# Mutating a minibinder against bacterial dihydroorotate dehydrogenase

Target sequence: MTDERTKMNATIYKIVPALLWQEARRAGQFAGAPIDLADGFIHFSTHDQVAETAARHFEGQTDLLLVAVDADALGDKLVYEPSRGGALFPHLYAPLTLDAVRWEKPLPLGADGKHIFPELAP

Starting binder: QSDEEAFYKLYQKFMLIAEKFKGKKLDEKIKKELEEMAEDLYEEAKSYKSEKIPKLMNLFKKYVDYLIKYKSQ

Predicted starting complex, target first:
Amino acid sequence: MTDERTKMNATIYKIVPALLWQEARRAGQFAGAPIDLADGFIHFSTHDQVAETAARHFEGQTDLLLVAVDADALGDKLVYEPSRGGALFPHLYAPLTLDAVRWEKPLPLGADGKHIFPELAP
Amino acid sequence: QSDEEAFYKLYQKFMLIAEKFKGKKLDEKIKKELEEMAEDLYEEAKSYKSEKIPKLMNLFKKYVDYLIKYKSQ
Repeated sequence: MTDERTKMNATIYKIVPALLWQEARRAGQFAGAPIDLADGFIHFSTHDQVAETAARHFEGQTDLLLVAVDADALGDKLVYEPSRGGALFPHLYAPLTLDAVRWEKPLPLGADGKHIFPELAP
Repeated sequence: QSDEEAFYKLYQKFMLIAEKFKGKKLDEKIKKELEEMAEDLYEEAKSYKSEKIPKLMNLFKKYVDYLIKYKSQ
């Protein structure tokens, strides 16, 4: 159906500990956070998924980066698959090469215990 | 051995463990093997004083805990 194809996000997001991203920058690619390594693919969130991802999996954590990634640059190793709750999430079955990264920004923890997001592209 | 060399060595061992257990379900034998490899890595990490190393080991612990919780039979 054309609707599935026309709803693909141009930008997808990864919340990553800064320590792991420092290693990714040194190595030229990101191999995955703990859950990615355990599952065998890199989990991403869309713009409308990432706040819930932060709340579910990163509650209270500091020293995080939000990494914006060009989905079109990832090719056919990026697939949308059902995950928790049945919704489709972007999964990358390869290391993330840094040339696909649009930007990296701090994801600070706010006083209310929720992370403060920069403006996100739909 | 510099702190950066120590960090890289431990990170590579973490990645080797991740590759070894990729796609595996953890029966009791495999879980015991994972726990033994993890204890060896934790013990090696104690010999270094860099503040980055405990942070790396905490990430490794999260990986191990995920495997035990979600990949056990």

Every structure and binding outcome here comes from computation, not from experiment.

## Step 1: Tyr66Trp

Q: What does Tyr66Trp do to predicted affinity for the target?

A: It lowers it sharply. In the starting design, our first incumbent, Tyr66 on helix 3 rests against the target's Ile35 and Ala38. With tryptophan, no reliable binding pose emerges. The larger double ring may not fit this spot.

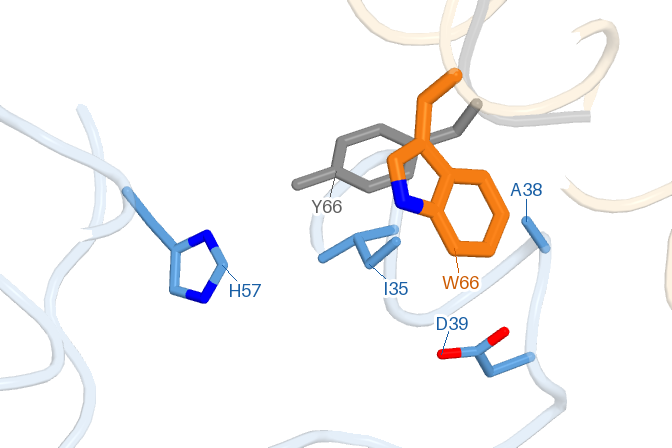
Tyr66Trp near target Ile35, Ala38 and Asp39, with the old side chain gray, the new one orange and target residues blue. Dashes in these pictures mark polar contacts in a single prediction; the text goes by what most predictions agree on, which may be fewer bonds.

## Step 2: Met15Lys

Q: In the computational model, does Met15Lys tighten or loosen the complex?

A: It loosens it greatly. Met15, on helix 1, joins the binder's Phe14 and Ala18 in covering the target's Leu37. The lysine variant cannot be placed with confidence, probably because a charged group suits this greasy patch poorly.

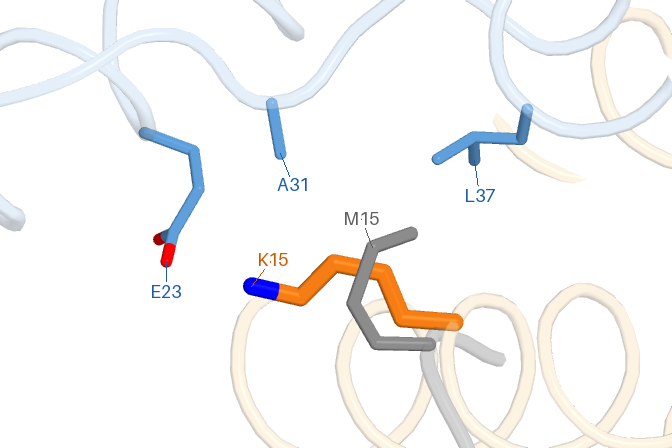
Met15Lys with target Glu23, Ala31 and Leu37.

## Step 3: Tyr63Met and Tyr66Val

Q: Which direction does predicted binding move with Tyr63Met and Tyr66Val?

A: Steeply downward. These helix 3 tyrosines together cover the target's Pro34, Ile35, Leu37 and Ala38. Replacing both rings leaves no dependable pose. Lost packing surface is a likely cause, though the blame cannot be divided between the mutations.

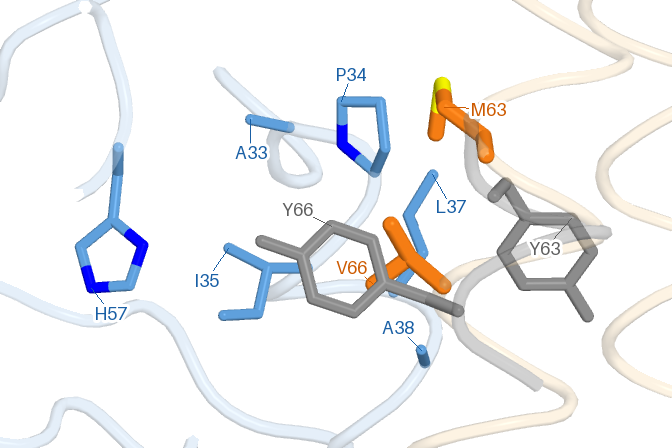
Tyr63Met and Tyr66Val overlaid on the earlier design's pose, with target Pro34, Ile35, Leu37 and Ala38.

## Step 4: Phe7Val and Lys22Gln

Q: Do Phe7Val and Lys22Gln hurt predicted binding?

A: No, they help greatly, and both enter the incumbent. On helix 1, Phe7 lies against the target's Leu19, whereas Val7 meets its Glu23. In a loop, Lys22 has no lasting contact, while Gln22 grazes the target's Gly40.

Elsewhere, binder Tyr8 gains target Ala27, binder Tyr11 gains target Leu20, and binder Glu4 forms a backbone hydrogen bond with target Arg26. Binder Leu59 loses target Leu20. The smaller valine may let helix 1 settle closer, but neither mutation is tested alone.

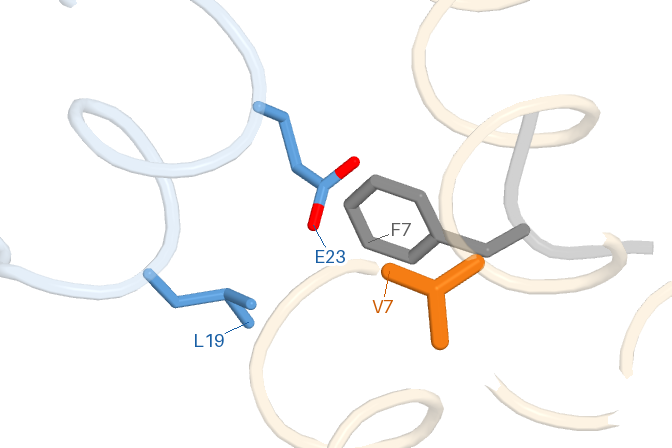
Phe7Val with target Leu19 and Glu23.

## Step 5: Tyr11Met

Q: What does Tyr11Met do to the computed affinity?

A: It lowers it markedly. Tyr11, on helix 1, spans the target's Leu20, Glu23 and Ala24. Methionine trades Ala24 for Leu19, and the binder's Glu4, Val7 and Tyr8 lose their respective links to target Arg26, Glu23 and Ala27. Binder Tyr66 gains a hydrogen bond to target Asp39, which does not compensate. The tyrosine seems to seat its helix.

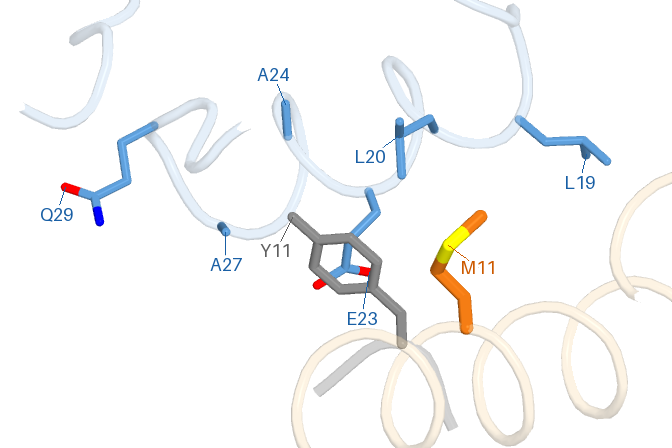
Tyr11Met with target Leu19, Leu20, Glu23 and Ala24.

## Step 6: Lys52Arg and Tyr63Gln

Q: In the model, do Lys52Arg and Tyr63Gln tighten or loosen the complex?

A: They loosen it severely, leaving no trustworthy pose. On helix 3, Lys52 leans on the target's Leu19, and Tyr63 on its Pro34, Leu37 and Ala38. Arginine preserves the charge, so a polar glutamine facing that nonpolar patch is the more obvious suspect, although either could contribute.

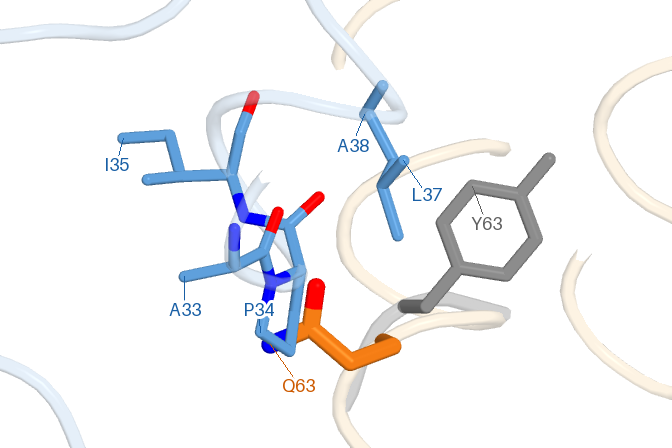
Tyr63Gln overlaid on the earlier design's pose, with target Pro34, Leu37 and Ala38.

## Step 7: Tyr63His

Q: Which direction does modelled binding move with Tyr63His?

A: Far downward. This mutation isolates position 63, and the complex again becomes too uncertain to describe. Histidine is aromatic but smaller and more polar than tyrosine, so the target's Pro34, Leu37 and Ala38 apparently need more than just any ring.

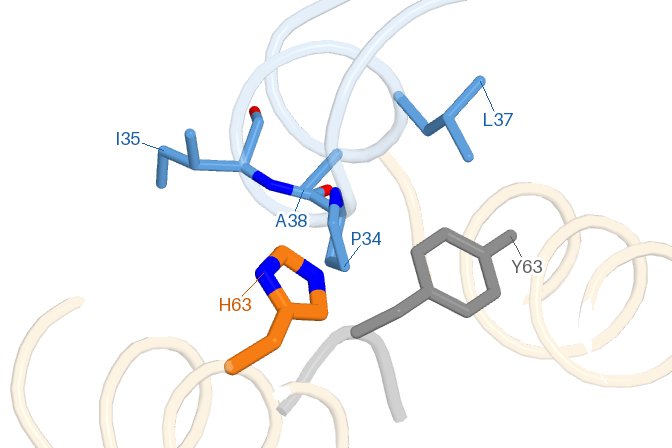
Tyr63His with target Pro34, Leu37 and Ala38.

## Step 8: Tyr11Trp and Tyr63Phe

Q: Do Tyr11Trp and Tyr63Phe hurt predicted binding?

A: Yes, badly. Phe63 retains the tyrosine's contacts with target Pro34, Leu37 and Ala38. Trp11 keeps the target's Glu23 and reaches Ala27, but gives up Leu20 and Ala24. That suggests tryptophan is the wrong shape here, though losing the hydroxyl at 63 may also matter.

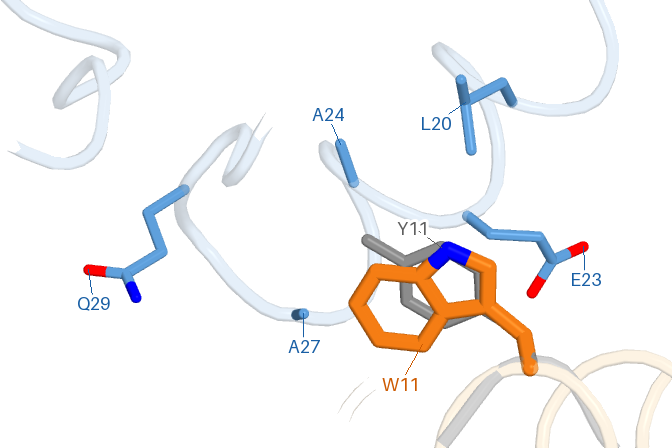
Tyr11Trp with target Leu20, Glu23, Ala24 and Ala27.

## Step 9: Tyr11Leu and Tyr63Phe

Q: What do Tyr11Leu and Tyr63Phe do to expected affinity?

A: They lower it substantially. Leu11 touches the target's Leu20 and Glu23 but misses Ala24, while Phe63 exchanges target Leu37 for Ile35. The binder's Val7, Tyr8 and Phe14 lose target Glu23, Ala27 and Leu37, respectively, although its Tyr66 gains a hydrogen bond to target Asp39. As with methionine, hydrophobicity alone seems insufficient at 11, but this pair cannot prove it.

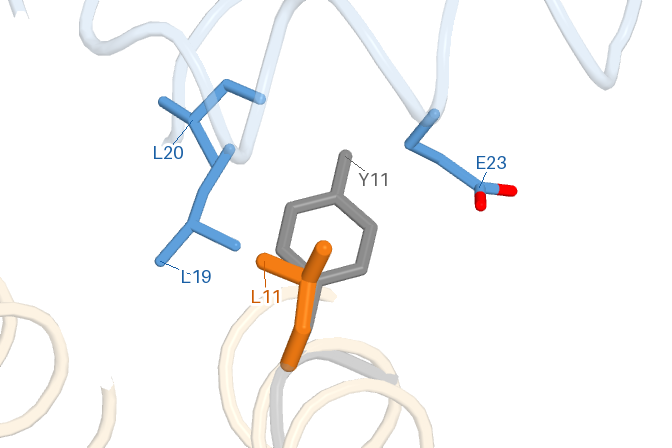
Tyr11Leu with target Leu19, Leu20 and Glu23, the old binder overlaid on the new pose.

## Step 10: Tyr11Val and Leu59Phe

Q: In the computational model, do Tyr11Val and Leu59Phe tighten or loosen the complex?

A: They loosen it drastically, and no credible pose is found. Valine is probably too short to cover the target's Leu20, Glu23 and Ala24 as Tyr11 does. Leu59, on helix 3, sits against target Pro17 and Pro34, and the effect of phenylalanine there cannot be separated out.

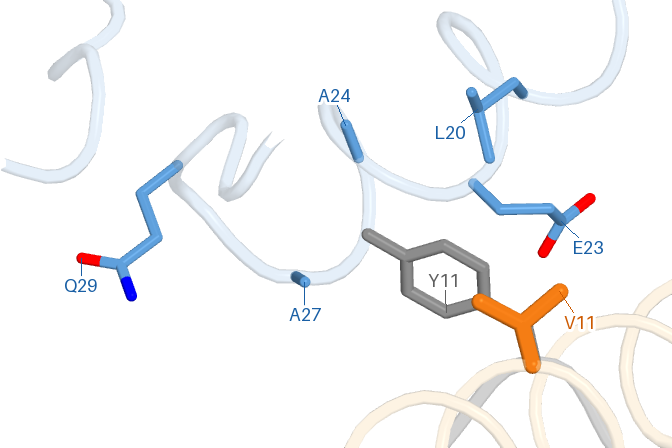
Tyr11Val overlaid on the earlier design's pose, with target Leu20, Glu23 and Ala24.

## Step 11: Tyr8Arg and Tyr63Phe

Q: Which direction does predicted binding move with Tyr8Arg and Tyr63Phe?

A: Sharply downward. Tyr8, on helix 1, lies against the target's Arg26 and Ala27. Arg8 loses Ala27 and puts a positive charge beside Arg26, whose backbone hydrogen bond with binder Glu4 disappears. Phe63 keeps the tyrosine's partners, and binder Gln22 and Leu59 gain packing against target Gly40 and Leu20, respectively.

Charge repulsion is a plausible cause. However, every variant carrying Phe63 fares poorly, so that mutation is not cleared.

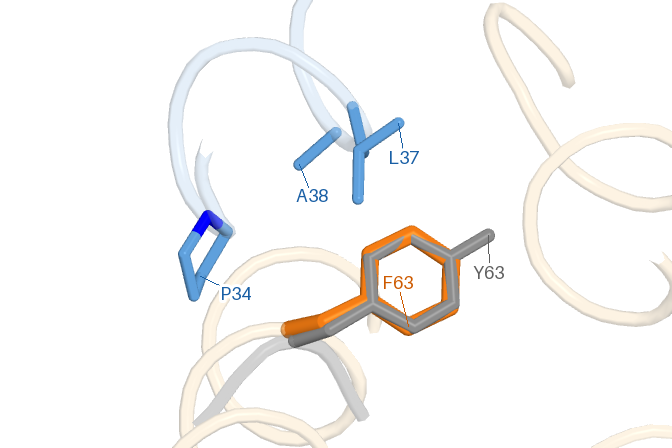
Tyr63Phe with target Pro34, Leu37 and Ala38.

## Step 12: Lys62Glu

Q: Does Lys62Glu hurt predicted binding?

A: No, it helps, and Glu62 joins the incumbent. Lysine and glutamate at this helix 3 position both touch the target's Pro34, and binder Leu59 regains target Leu20. The reversed charge may suit a target with many acidic and basic groups in ways these contacts miss; no new salt bridge explains the gain.

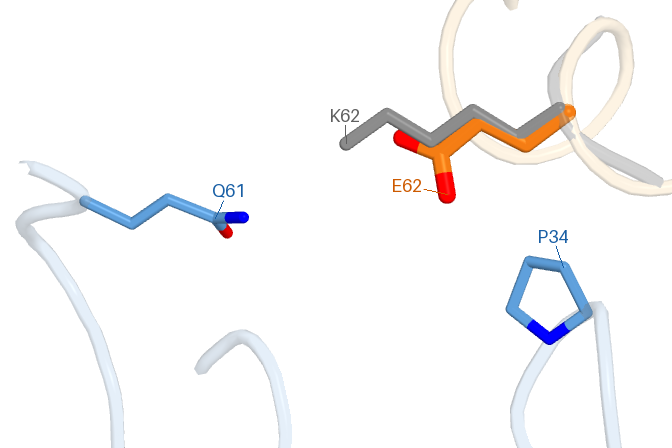
Lys62Glu with target Pro34 and Gln61.

## Step 13: Leu59Tyr

Q: What does Leu59Tyr do to predicted affinity?

A: It leaves it about unchanged, so Leu59 stays. Tyrosine meets the same target residues, Pro17, Leu20 and Pro34, while binder Tyr11 loses target Leu20. The site appears to have room for a ring without rewarding it.

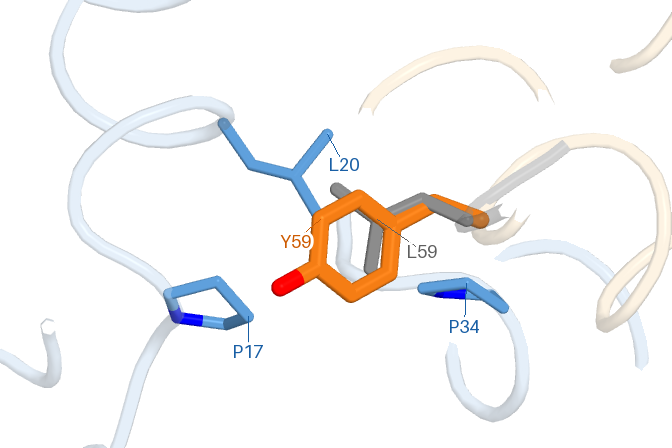
Leu59Tyr with target Pro17, Leu20 and Pro34.

## Step 14: Glu4Asp

Q: In the model, does Glu4Asp tighten or loosen the complex?

A: Neither; the modelled complex holds about as well, and Glu4 stays. In the current incumbent, this helix 1 residue only brushes the target's Arg26, as does the shorter aspartate. Side-chain length probably matters little at so marginal a contact.

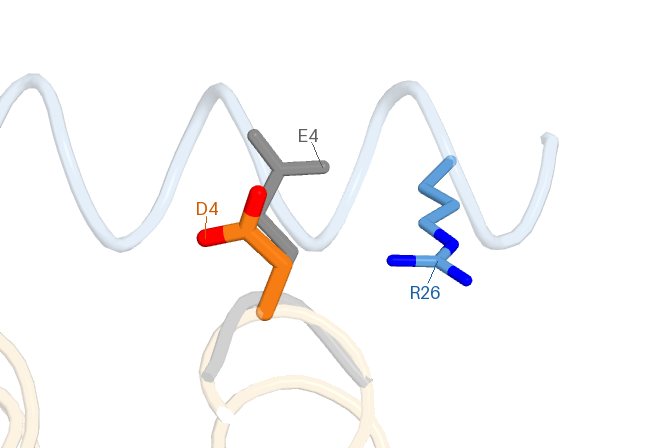
Glu4Asp with target Arg26.

## Step 15: Lys55Glu

Q: Which direction does computed binding move with Lys55Glu?

A: Nowhere; it stays roughly flat, and Lys55 is kept. On helix 3, the lysine forms a salt bridge with the target's Asp63. Glutamate gives that up and rests on target Leu19, while binder Leu59 loses target Leu20. Either the bridge is worth little, as is common near solvent, or the new packing offsets its loss.

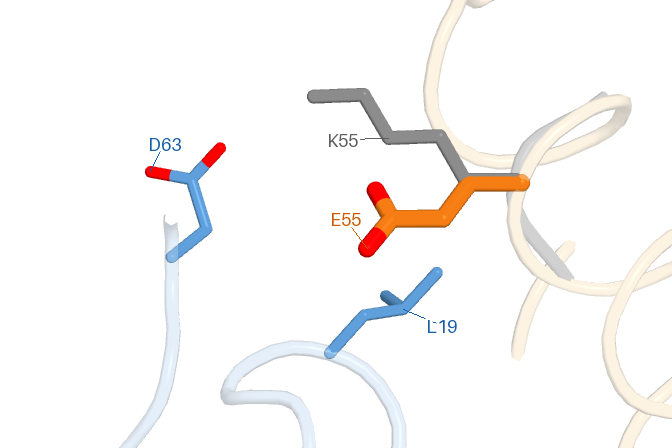
Lys55Glu with target Leu19 and Asp63.

## Step 16: Leu59Tyr and Leu67Met

Q: Do Leu59Tyr and Leu67Met hurt predicted binding?

A: No, it is essentially unchanged, and the incumbent stands. Tyr59 again keeps the target's Pro17, Leu20 and Pro34. On helix 3, Met67 touches target Ala38 just as leucine does, suggesting that either nonpolar chain serves.

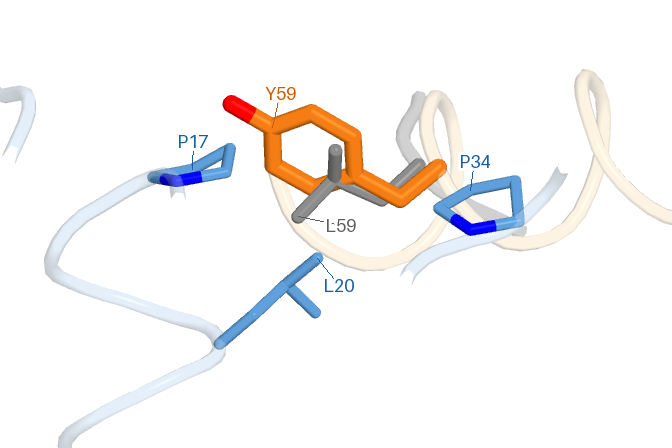
Leu59Tyr with target Pro17, Leu20 and Pro34.

## Step 17: Val7Tyr and Lys52Arg

Q: What do Val7Tyr and Lys52Arg do to modelled affinity?

A: They lower it considerably. Tyr7 keeps the target's Glu23 and adds Leu19, while Arg52 keeps target Leu19 and adds a salt bridge to Glu23. Yet binder Tyr8 loses target Ala27, and binder Tyr11 loses target Leu20 and Ala24. A large ring at 7 may prop helix 1 away, as the original phenylalanine perhaps does, though arginine could share the blame.

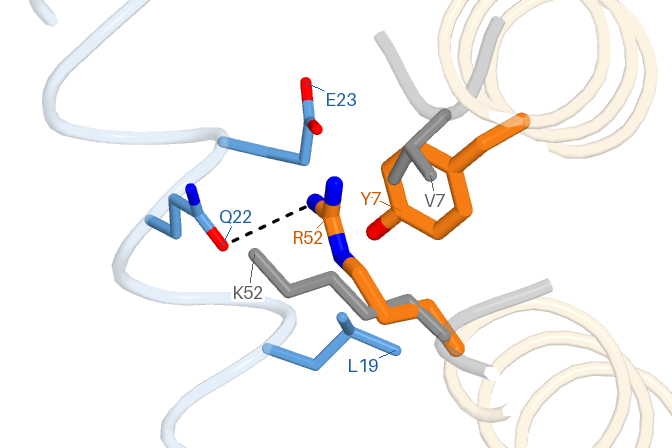
Val7Tyr and Lys52Arg with target Leu19, Gln22 and Glu23.

## Step 18: Leu56Tyr and Leu67Trp

Q: In the computational model, do Leu56Tyr and Leu67Trp tighten or loosen the complex?

A: They loosen it greatly, with no convincing pose remaining. On helix 3, Leu56 only skims the target's Leu19, and Leu67 rests on its Ala38. Either bulky replacement could crowd the interface or disturb the binder's own packing.

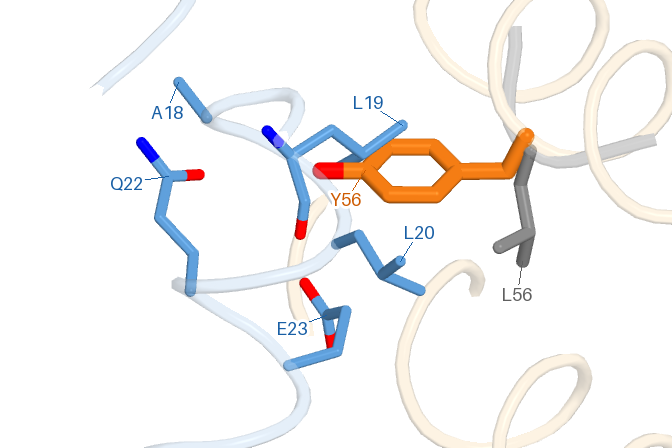
Leu56Tyr overlaid on the earlier design's pose, with target Leu19, Leu20 and Glu23.

## What this target wants

The best design carries Phe7Val, Lys22Gln and Lys62Glu. It has a confidently modelled interface and far better predicted binding than the starting design.

Final binder: QSDEEAVYKLYQKFMLIAEKFQGKKLDEKIKKELEEMAEDLYEEAKSYKSEKIPKLMNLFKEYVDYLIKYKSQ

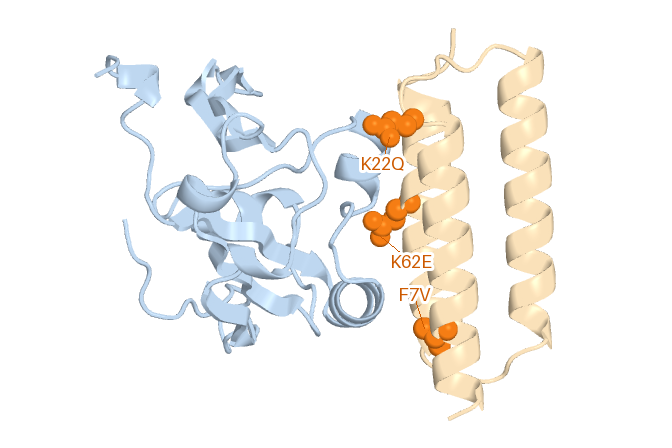
The final complex, with the target pale blue, the binder pale orange and the side chains that differ from the start as orange spheres.

On helix 1, the predictions favor Tyr11 across the target's Leu20, Glu23 and Ala24, and Tyr8 against its Arg26 and Ala27. They favor a nonpolar cover for target Leu37, supplied by binder Phe14, Met15 and Ala18. A small side chain at 7 looks preferable, although valine's benefit is seen only together with Gln22.

On helix 3, they favor Tyr63 over the target's Pro34, Leu37 and Ala38, and Tyr66 against its Ile35 and Ala38, with a hydrogen bond to Asp39. Glutamate is preferred to lysine at 62. The binder's Lys71, in a loop, forms a salt bridge with target Asp39, but its importance is untested. There is latitude for aspartate at 4, glutamate at 55, tyrosine at 59 and methionine at 67.

The predictions argue against replacing the tyrosines at 11, 63 and 66, or putting lysine at 15. Paired mutations also caution against arginine at 8 or 52, and large rings at 7, 56 or 67. Throughout, preserving the close fit of both helices appears to matter more than adding a salt bridge or hydrogen bond.